Engineer: A leucine juts from a target helix with an aspartate right beside it, a greasy side chain in acidic surroundings. It belongs to a carrier domain-containing protein from Enterobacterales, and the binder is an antibody Fv.

The target sequence is: MIDYNEVYSKVRDMLCEAKDMELASISEDMPLSQLKLDSLDYVELMLLANKEFGVTIETDVFADKPELKLRELCEFISQQSL

The starting design is: VH: QVQLQESGPGLVKPSETLSLTCTVSGFTYTTALNHWVRQAPGKGLEWLGVISTRGISAYNTPFTSRLTISVDTSKNQFSLKLSSVTAADTAVYYCARLEPPDEIHWGQGTLVTVSS VL: EIVLTQSPDFQSVTPKEKVTITCRASQSVSTSLHWYQQKPDQSPKLLIKHASTLESGIPSRFSGSGSGTDFTLTINSLEAEDAATYYCQQTYQLQSTFGQGTKLEIK

In silico complex, binder last:
């Protein structure tokens, strides 16, 4: 199991860079839909999870989940590690 | 108009490293997913891997030990290195660029032959 | 690894007939399946994206359908220029895969 705080830190940093946001403007309780991610941003999250944590995320993790929070995504990644 | 051009040696000796570069021009989006795909003579398409503009990559499973894909955003290029090649690596190599939301552009392909 | 199996491998077809090519995925890929056409010595050309969306500039005789594991490419009235090899591709997983291809020839 990978440390949740390590997962959150890396995902937050990637999202802030992708959307040109300040770190303080993003929180664990923020819905992903609020970040206005495009299709390539979702694939970059998939790449990050695979490269940094060895976790494979499929597109249905994001599909039709407008209220999915950043904490929930990071918990999923943290719990999927071997 | 987005254009992709593969470049590199057309002939590589067995056990050496195959190295190709794709040069991208005419794009309007700075973010993209850049792919390599190959096709052995008379065979189907084989996805090799992808790299994001930020340099995060993923590879097709059989290639994880031999393949490196890299990006040089200052030159608008992304590259492929495939080590320890054999005759089985003889193929046409294509680069492709996926731009938001779902627009894909292909290079024309370059034949690489692995032969003594 | 998601395996895509196309059917048939080869088909010889009379002009103006309807042609159907299938792609079956080894697990659900939702609608993340795309169809390409490739003519000899040419790059692949995207025809259908996301199972059923016709790519800009592609003739309306091409259509796609399906979701999950079973997908179909249809050419409603075959033209001589449609002689080519056709591939399905899934992008549901990061490690994308292609089907083995279906070659269409004109009788």
């Amino acid at each position: 199991m990978i440390d949740y705080n390590e997962v959150y830190s890396k995902v937050r940093d990637m999202l802030c860079e992708a959307k040109d946001m300040e770190l303080a403007s993003i929180s664990e309780d923020m819905p992903l839909s609020q970040l206005k991610l495009d299709s390539l941003d979702y694939v970059e999250l998939m790449l990050l999870a695979n490269k940094e944590f060895g976790v494979t995320i499929e597109t249905d993790v994001f599909a039709d989940k407008p209220e999915l929070k950043l904490r929930e995504l990071c918990e999923f990644i943290s719990q999927q590690s071997l | 108009q987005v254009q992709l051009q593969e470049s590199g040696p057309g002939l590589v000796k067995p056990s050496e490293t195959l190295s190709l570069t794709c040069t991208v021009s005419g794009f309007t989006y700075t973010t993209a997913l850049n792919h390599w795909v190959r096709q052995a003579p008379g065979k189907g398409l084989e996805w090799l891997g992808v790299i994001s503009t930020r340099g995060i990559s993923a590879y097709n499973t059989p290639f994880t030990s031999r393949l490196t894909i890299s990006v040089d955003t200052s030159k608008n290029q992304f590259s492929l290195k495939l080590s320890s090649v054999t005759a089985a690596d003889t193929a046409v190599y294509y680069c492709a660029r996926l731009e938001p939301p779902d627009e894909i552009h292909w290079g024309q392909g370059t034949l690489v032959t692995v032969s003594s | 690894e998601i395996v895509l199996t196309q059917s048939p491998d080869f088909q010889s077809v009379t002009p103006k007939e309807k042609v159907t090519i299938t792609c079956r995925a080894s697990q659900s890929v939702s609608t993340s399946l795309h169809w390409y056409q490739q003519k000899p010595d040419q790059s692949p050309k995207l025809l259908i994206k996301h199972a059923s969306t016709l790519e800009s500039g592609i003739p309306s005789r091409f259509s796609g359908s399906g979701s999950g594991t079973d997908f179909t490419l249809t050419i409603n009235s075959l033209e001589a220029e449609d002689a080519a090899t056709y591939y399905c591709q899934q992008t549901y997983q990061l490690q994308s895969t292609f089907g083995q291809g279906t070659k269409l020839e004109i009788k």

Analyst: That is Leu40. Every structure and binding effect we discuss is computed rather than measured. H: and L: mark the binder's heavy and light chains, target residues have no prefix, and numbering runs sequentially along each chain. The reference is the best design so far.

Engineer: True or false: H:Leu33Trp makes the antibody a weaker binder.

Analyst: True, it is predicted to be far weaker. In CDR-H1, H:Leu33 rests against Leu40 and Val43. Tryptophan yields no reliable bound arrangement, perhaps because its double ring is too bulky for that spot.

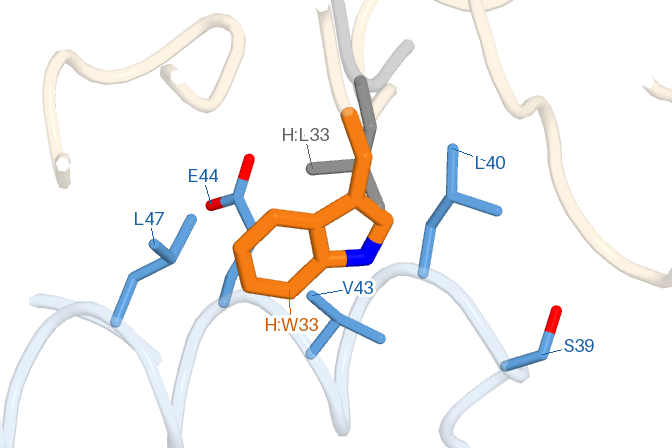
H:Leu33Trp is overlaid on the earlier pose, old side chain gray and new orange, with target Leu40, Val43 and Glu44 in blue. These views use one predicted model apiece and draw its polar contacts as dashes; the discussion ignores those that don't recur across predictions.

Engineer: Does H:Ala32Asp + H:Leu33Asn + H:Leu98Tyr weaken the interaction?

Analyst: Yes, severely, in the prediction. The original residues are all nonpolar and lie by Leu40, and the new design finds no convincing placement. Polar groups probably suit that leucine poorly, but no single substitution can be blamed.

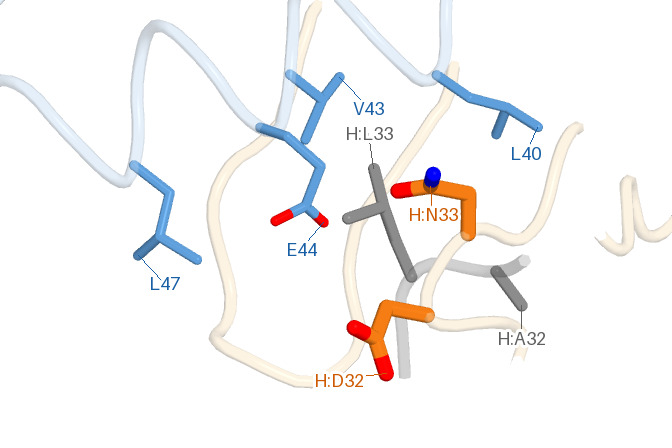
H:Leu33Asn and H:Ala32Asp appear with target Leu40, Val43 and Glu44.

Engineer: What is expected of H:Leu33Trp + H:Ser57Thr + L:Tyr92Thr relative to the reference?

Analyst: Binding is expected to be greatly impaired. H:Ser57 only grazes the target, while L:Tyr92 in CDR-L3 lies against Glu58 and hydrogen-bonds to Asp60. No dependable complex emerges afterward, and the tryptophan, already damaging alone, could account for that.

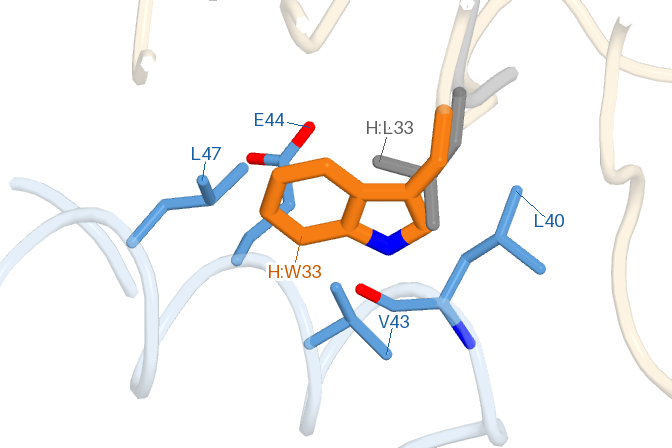
H:Leu33Trp is overlaid on the earlier pose beside target Leu40, Val43 and Leu47.

Engineer: What happens to affinity with H:Thr31Lys?

Analyst: Predicted affinity rises, and this becomes the reference. The CDR-H1 threonine hardly reaches Leu40. Lysine lies against it and forms salt bridges with Asp38 and Asp41. A long hydrocarbon stem with a positive tip seems to suit this mixed patch, despite the like charge of nearby Lys19.

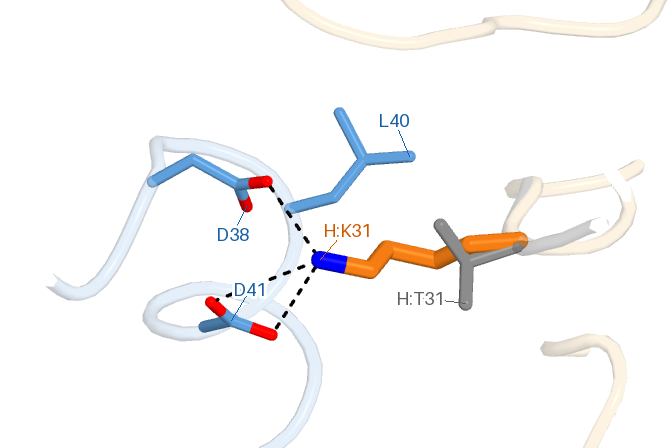
H:Thr31Lys is shown with target Asp38, Leu40 and Asp41.

Engineer: Does H:Leu98Tyr reduce the hold on the target?

Analyst: Yes, the modelled hold drops sharply. In the reference, this CDR-H3 leucine sits against Leu40. With tyrosine the binding geometry is uncertain, which suggests there is little room for a larger, rigid ring.

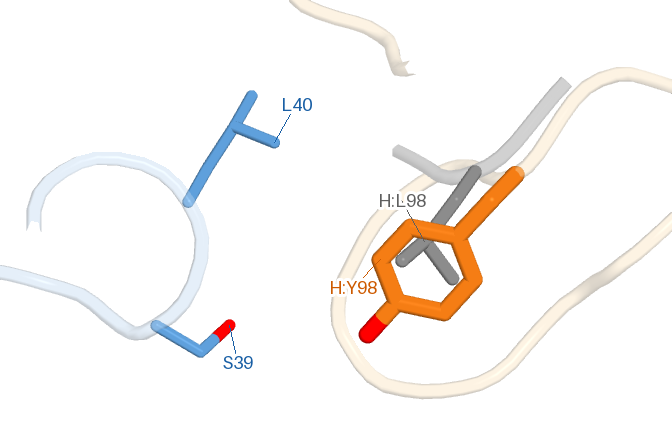
H:Leu98Tyr is shown with target Ser39 and Leu40.

Engineer: True or false: H:Val50Ile + H:Ser52Asn + H:Arg54Gly makes a weaker binder.

Analyst: False; predicted binding barely shifts, and the reference stays. All are in CDR-H2. Glycine gives up the arginine's contacts with Glu17 and Glu44, while H:Asn52 keeps the hydrogen bond to Glu44 and adds packing there and on Leu47. Position H:50 remains marginal. Gains and losses may cancel.

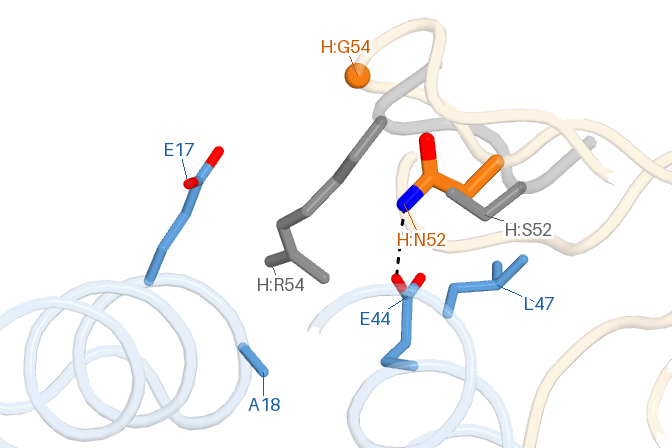
H:Arg54Gly and H:Ser52Asn appear with target Glu17, Glu44 and Leu47.

Engineer: Does H:Leu33His weaken the interaction?

Analyst: No, the computed interaction is essentially unaffected, so leucine stays. Histidine preserves contact with Leu40 and Val43 and adds a hydrogen bond to Glu44. A small ring apparently fits, though the cost of burying polar atoms may offset the new bond.

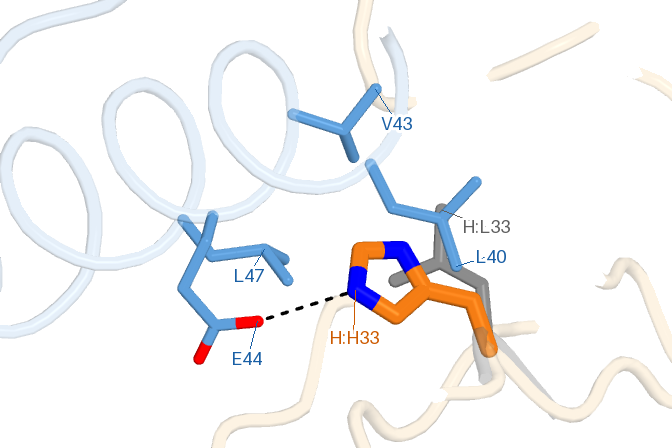
H:Leu33His is shown with target Leu40, Val43 and Glu44.

Engineer: Give the expected outcome of H:Ile56Glu + H:Pro100Gly + L:Gln93Arg.

Analyst: Likely impaired relative to the reference. H:Ile56 meets Leu47 and Lys51, whereas glutamate touches Leu48 and brings negative charge near Glu44 and Glu52. Glycine loses most of the proline's contact with Leu40, and neighbouring H:Pro101 loses its backbone hydrogen bond to Ser39. Together these seem to outweigh a new salt bridge from L:Arg93 to Glu58.

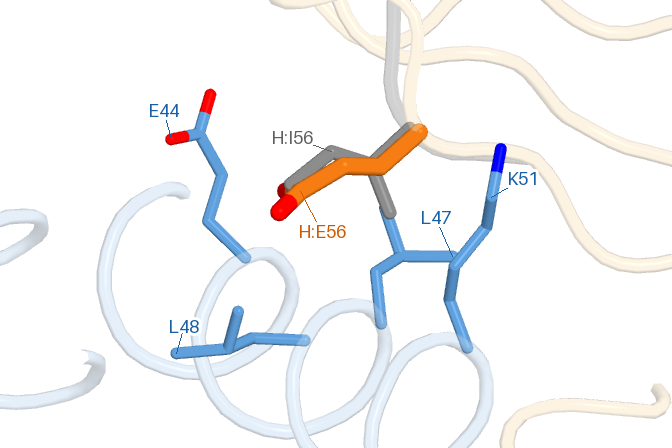
H:Ile56Glu is shown with target Glu44, Leu47, Leu48 and Lys51.

Engineer: What does H:Ile56Leu do to affinity?

Analyst: Modelled affinity rises, and the substitution is carried forward. Leucine keeps Leu47 and Lys51 and also reaches Leu48. It is the same size as isoleucine, so its different branching probably fits this hydrophobic stretch of helix better.

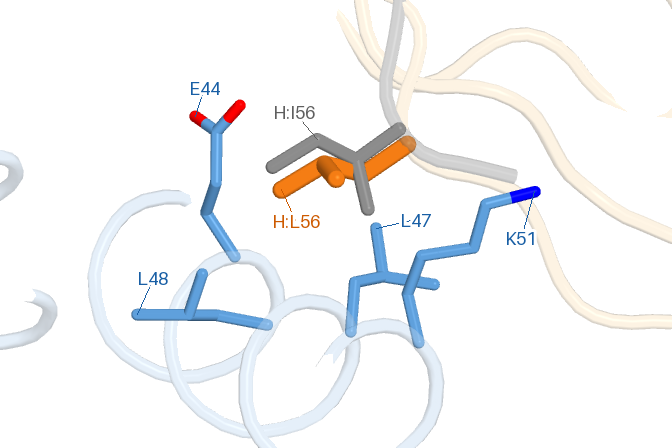
H:Ile56Leu is shown with target Leu47, Leu48 and Lys51.

Engineer: Does H:Ser57Thr loosen the hold?

Analyst: No, the predicted hold is about the same, and serine stays. Either residue only skims Leu47 and Lys51 from CDR-H2, so the extra methyl seems to have little to do.

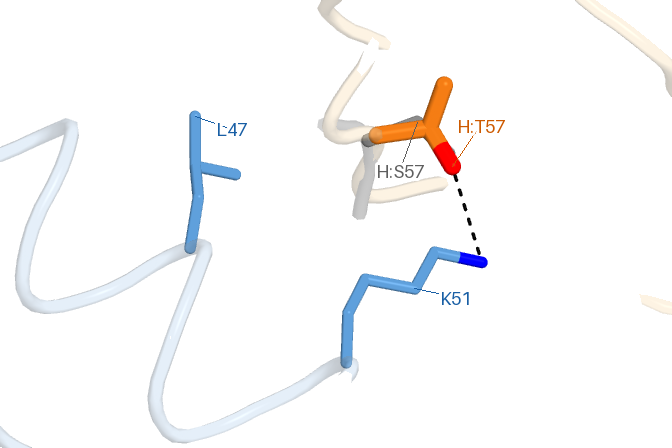
H:Ser57Thr is shown with target Leu47 and Lys51.

Engineer: True or false: H:Ala32Ile weakens binding.

Analyst: True, predicted binding is much weaker. Both side chains merely brush Leu40, and H:Arg54 even gains contact with Met14, so the contacts do not explain it. The added bulk might disturb CDR-H1 itself.

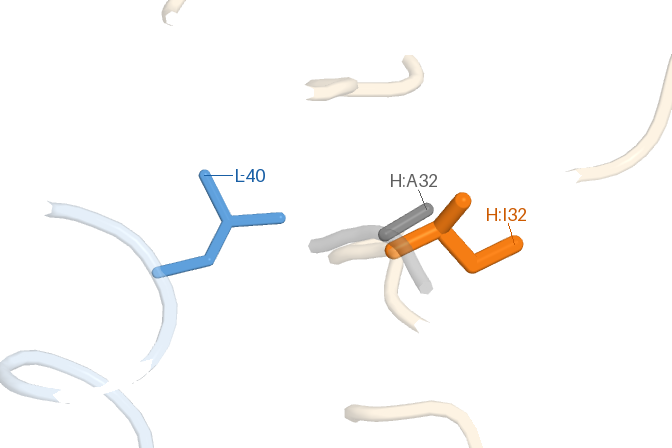
H:Ala32Ile is shown with target Leu40.

Engineer: Does H:Arg54Asn weaken the interaction?

Analyst: Yes, the modelled interaction weakens. In this reference, arginine forms salt bridges with Glu17 and Glu44, while the shorter, neutral asparagine only hydrogen-bonds to Glu44. Lost charge pairing is a plausible cause, though context matters, since glycine is tolerated here alongside other CDR-H2 substitutions.

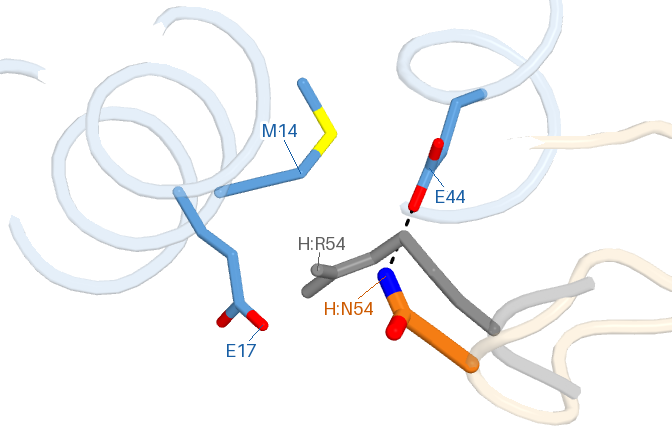
H:Arg54Asn is shown with target Met14, Glu17 and Glu44.

Engineer: How is H:Leu33Phe + H:Ser52Gly + L:Ser32Gly expected to compare with the reference?

Analyst: Likely much impaired. Beforehand, H:Leu33 meets Leu40 and Val43, H:Ser52 hydrogen-bonds to Glu44, and L:Ser32 grazes Thr59. Afterward there is no trustworthy placement. The ring may crowd the site or the glycines may loosen their loops, but these effects cannot be separated.

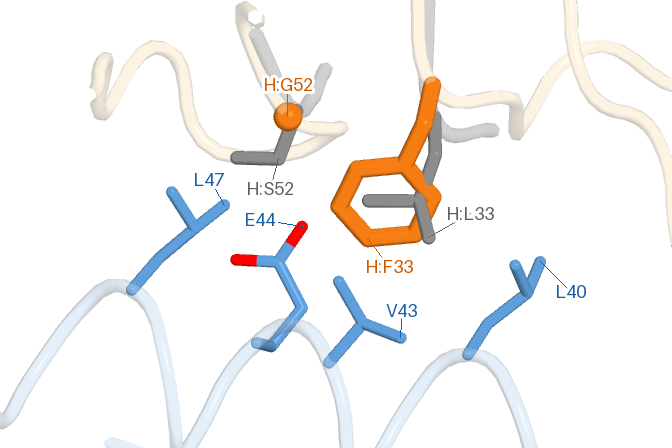
H:Leu33Phe and H:Ser52Gly appear with target Leu40, Val43 and Glu44.

Engineer: What happens to affinity when H:Ala58Phe is introduced?

Analyst: Computed affinity rises, giving a new reference. The CDR-H2 alanine scarcely reaches Leu47 and Asn50, while phenylalanine settles against Asn50. L:Leu94 loses its own contact with that residue, so the ring presumably covers it to better effect.

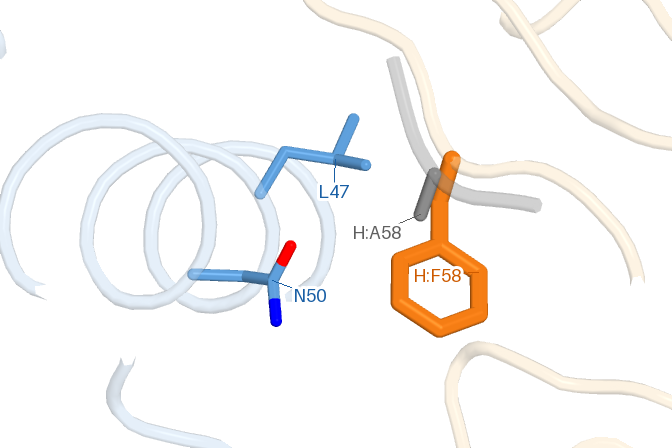
H:Ala58Phe is shown with target Leu47 and Asn50.

Engineer: With that phenylalanine next door, does H:Ser57Thr reduce the hold?

Analyst: No, the modelled hold is essentially unchanged, and serine remains. Both residues make only glancing contact with Leu47, consistent with a position at the rim.

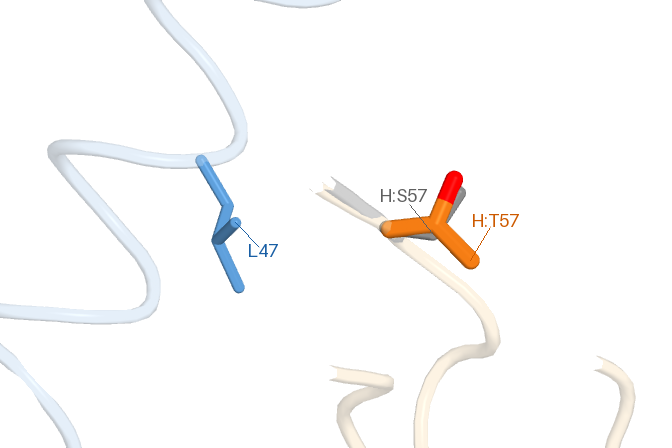
H:Ser57Thr is shown with target Leu47.

Engineer: True or false: H:Pro101Gly + L:Gln27Arg + L:Tyr92Leu makes a weaker binder.

Analyst: False, it is predicted to be stronger, and all three are kept. In CDR-L1, arginine turns a faint contact with Glu58 into a salt bridge. L:Leu92 loses tyrosine's hydrogen bond to Asp60 but retains the packing on Glu58 and Asp60 and the backbone bond with Thr59. H:Gly101 lets go of Ser39, and H:Asp102 hydrogen-bonds to it instead. The salt bridge plausibly helps, but no design isolates it.

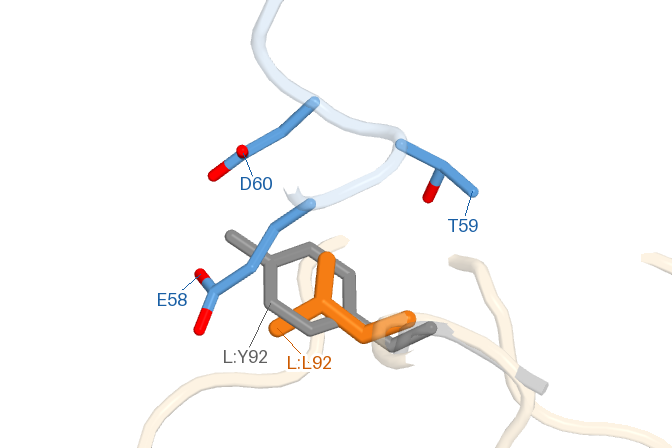
L:Tyr92Leu is shown with target Glu58, Thr59 and Asp60.

Engineer: Does H:Leu33Trp + H:Leu98Phe + L:Leu92Ser weaken the interaction?

Analyst: Yes, the predicted interaction weakens greatly. Large rings replace the leucines against Leu40, a small serine replaces the one against Glu58 and Asp60, and no credible complex remains. This fits the crowding suspected around Leu40, although the serine may contribute.

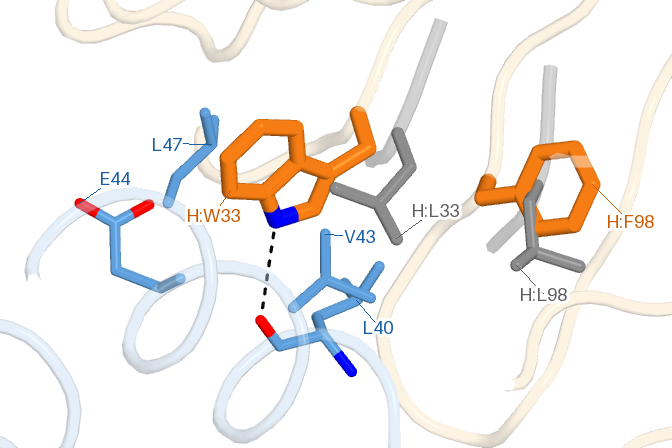
H:Leu33Trp and H:Leu98Phe appear with target Leu40, Val43 and Glu44.

Engineer: Report the expected outcome of H:Leu33Phe + H:Val50Ala + H:Phe58Tyr.

Analyst: Likely impaired relative to the reference. H:Phe33 keeps Leu40 and Val43 and reaches Glu44, H:Ala50 loses a slight touch on Leu47, and the ring at H:58 moves from Asn50 to Leu47. Meanwhile H:Ser52 loses its hydrogen bond to Glu44, H:Arg54 its packing there, and H:Leu56 its contact with Leu48, suggesting that the combination displaces CDR-H2.

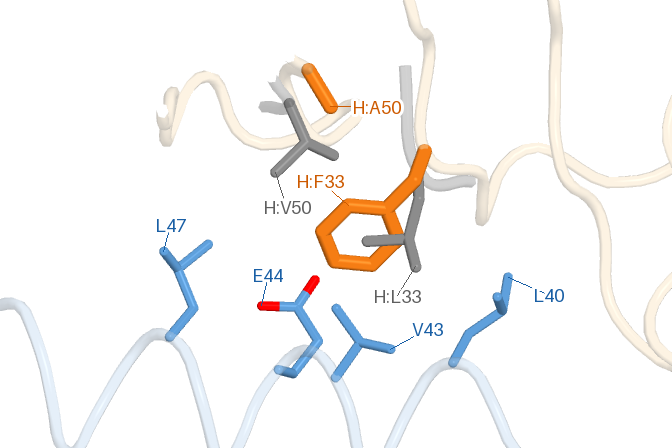
H:Leu33Phe and H:Val50Ala appear with target Leu40, Val43, Glu44 and Leu47.

Engineer: Which design is best overall?

Analyst: The one carrying H:Thr31Lys + H:Ile56Leu + H:Ala58Phe + H:Pro101Gly + L:Gln27Arg + L:Tyr92Leu. It is predicted to bind far better than the start, with a confidently modelled interface.

Its sequence is: VH: QVQLQESGPGLVKPSETLSLTCTVSGFTYTKALNHWVRQAPGKGLEWLGVISTRGLSFYNTPFTSRLTISVDTSKNQFSLKLSSVTAADTAVYYCARLEPGDEIHWGQGTLVTVSS VL: EIVLTQSPDFQSVTPKEKVTITCRASRSVSTSLHWYQQKPDQSPKLLIKHASTLESGIPSRFSGSGSGTDFTLTINSLEAEDAATYYCQQTLQLQSTFGQGTKLEIK

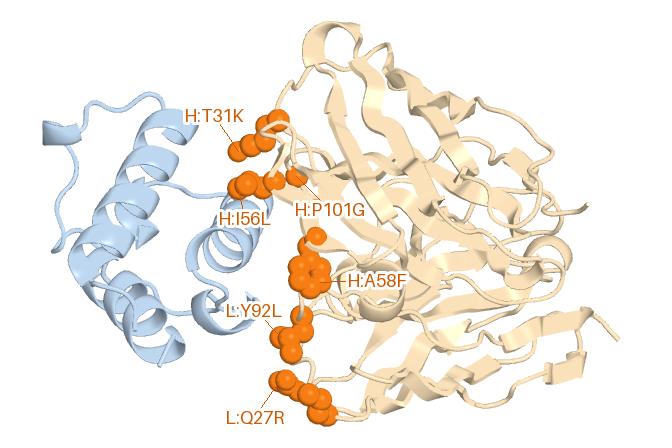
The final complex is shown with the target pale blue, the binder pale orange and side chains that differ from the start as orange spheres.

Engineer: What does this target want from a binder?

Analyst: The predictions favor a snug, mostly aliphatic centre. H:Leu33, H:Leu98 and H:Pro100 surround Leu40, while H:Leu56 and L:Leu94 cover the helix around Leu47, and the H:Phe58 ring meets Asn50. At the acidic edges they favor long, positive side chains: H:Lys31 by Asp38 and Asp41, H:Arg54 by Glu44 and, less certainly, L:Arg27 by Glu58. Hydrogen bonds complete the interface, including H:Ser52 to Glu44, H:Asp102 to Ser39 and L:Gln93 to Glu58.

They disfavor extra bulk near Leu40, particularly tryptophan at H:33, tyrosine at H:98 and isoleucine at H:32, although histidine at H:33 is tolerated. They also argue against asparagine at H:54 and, on evidence from combinations only, phenylalanine at H:33 and a negative charge at H:56.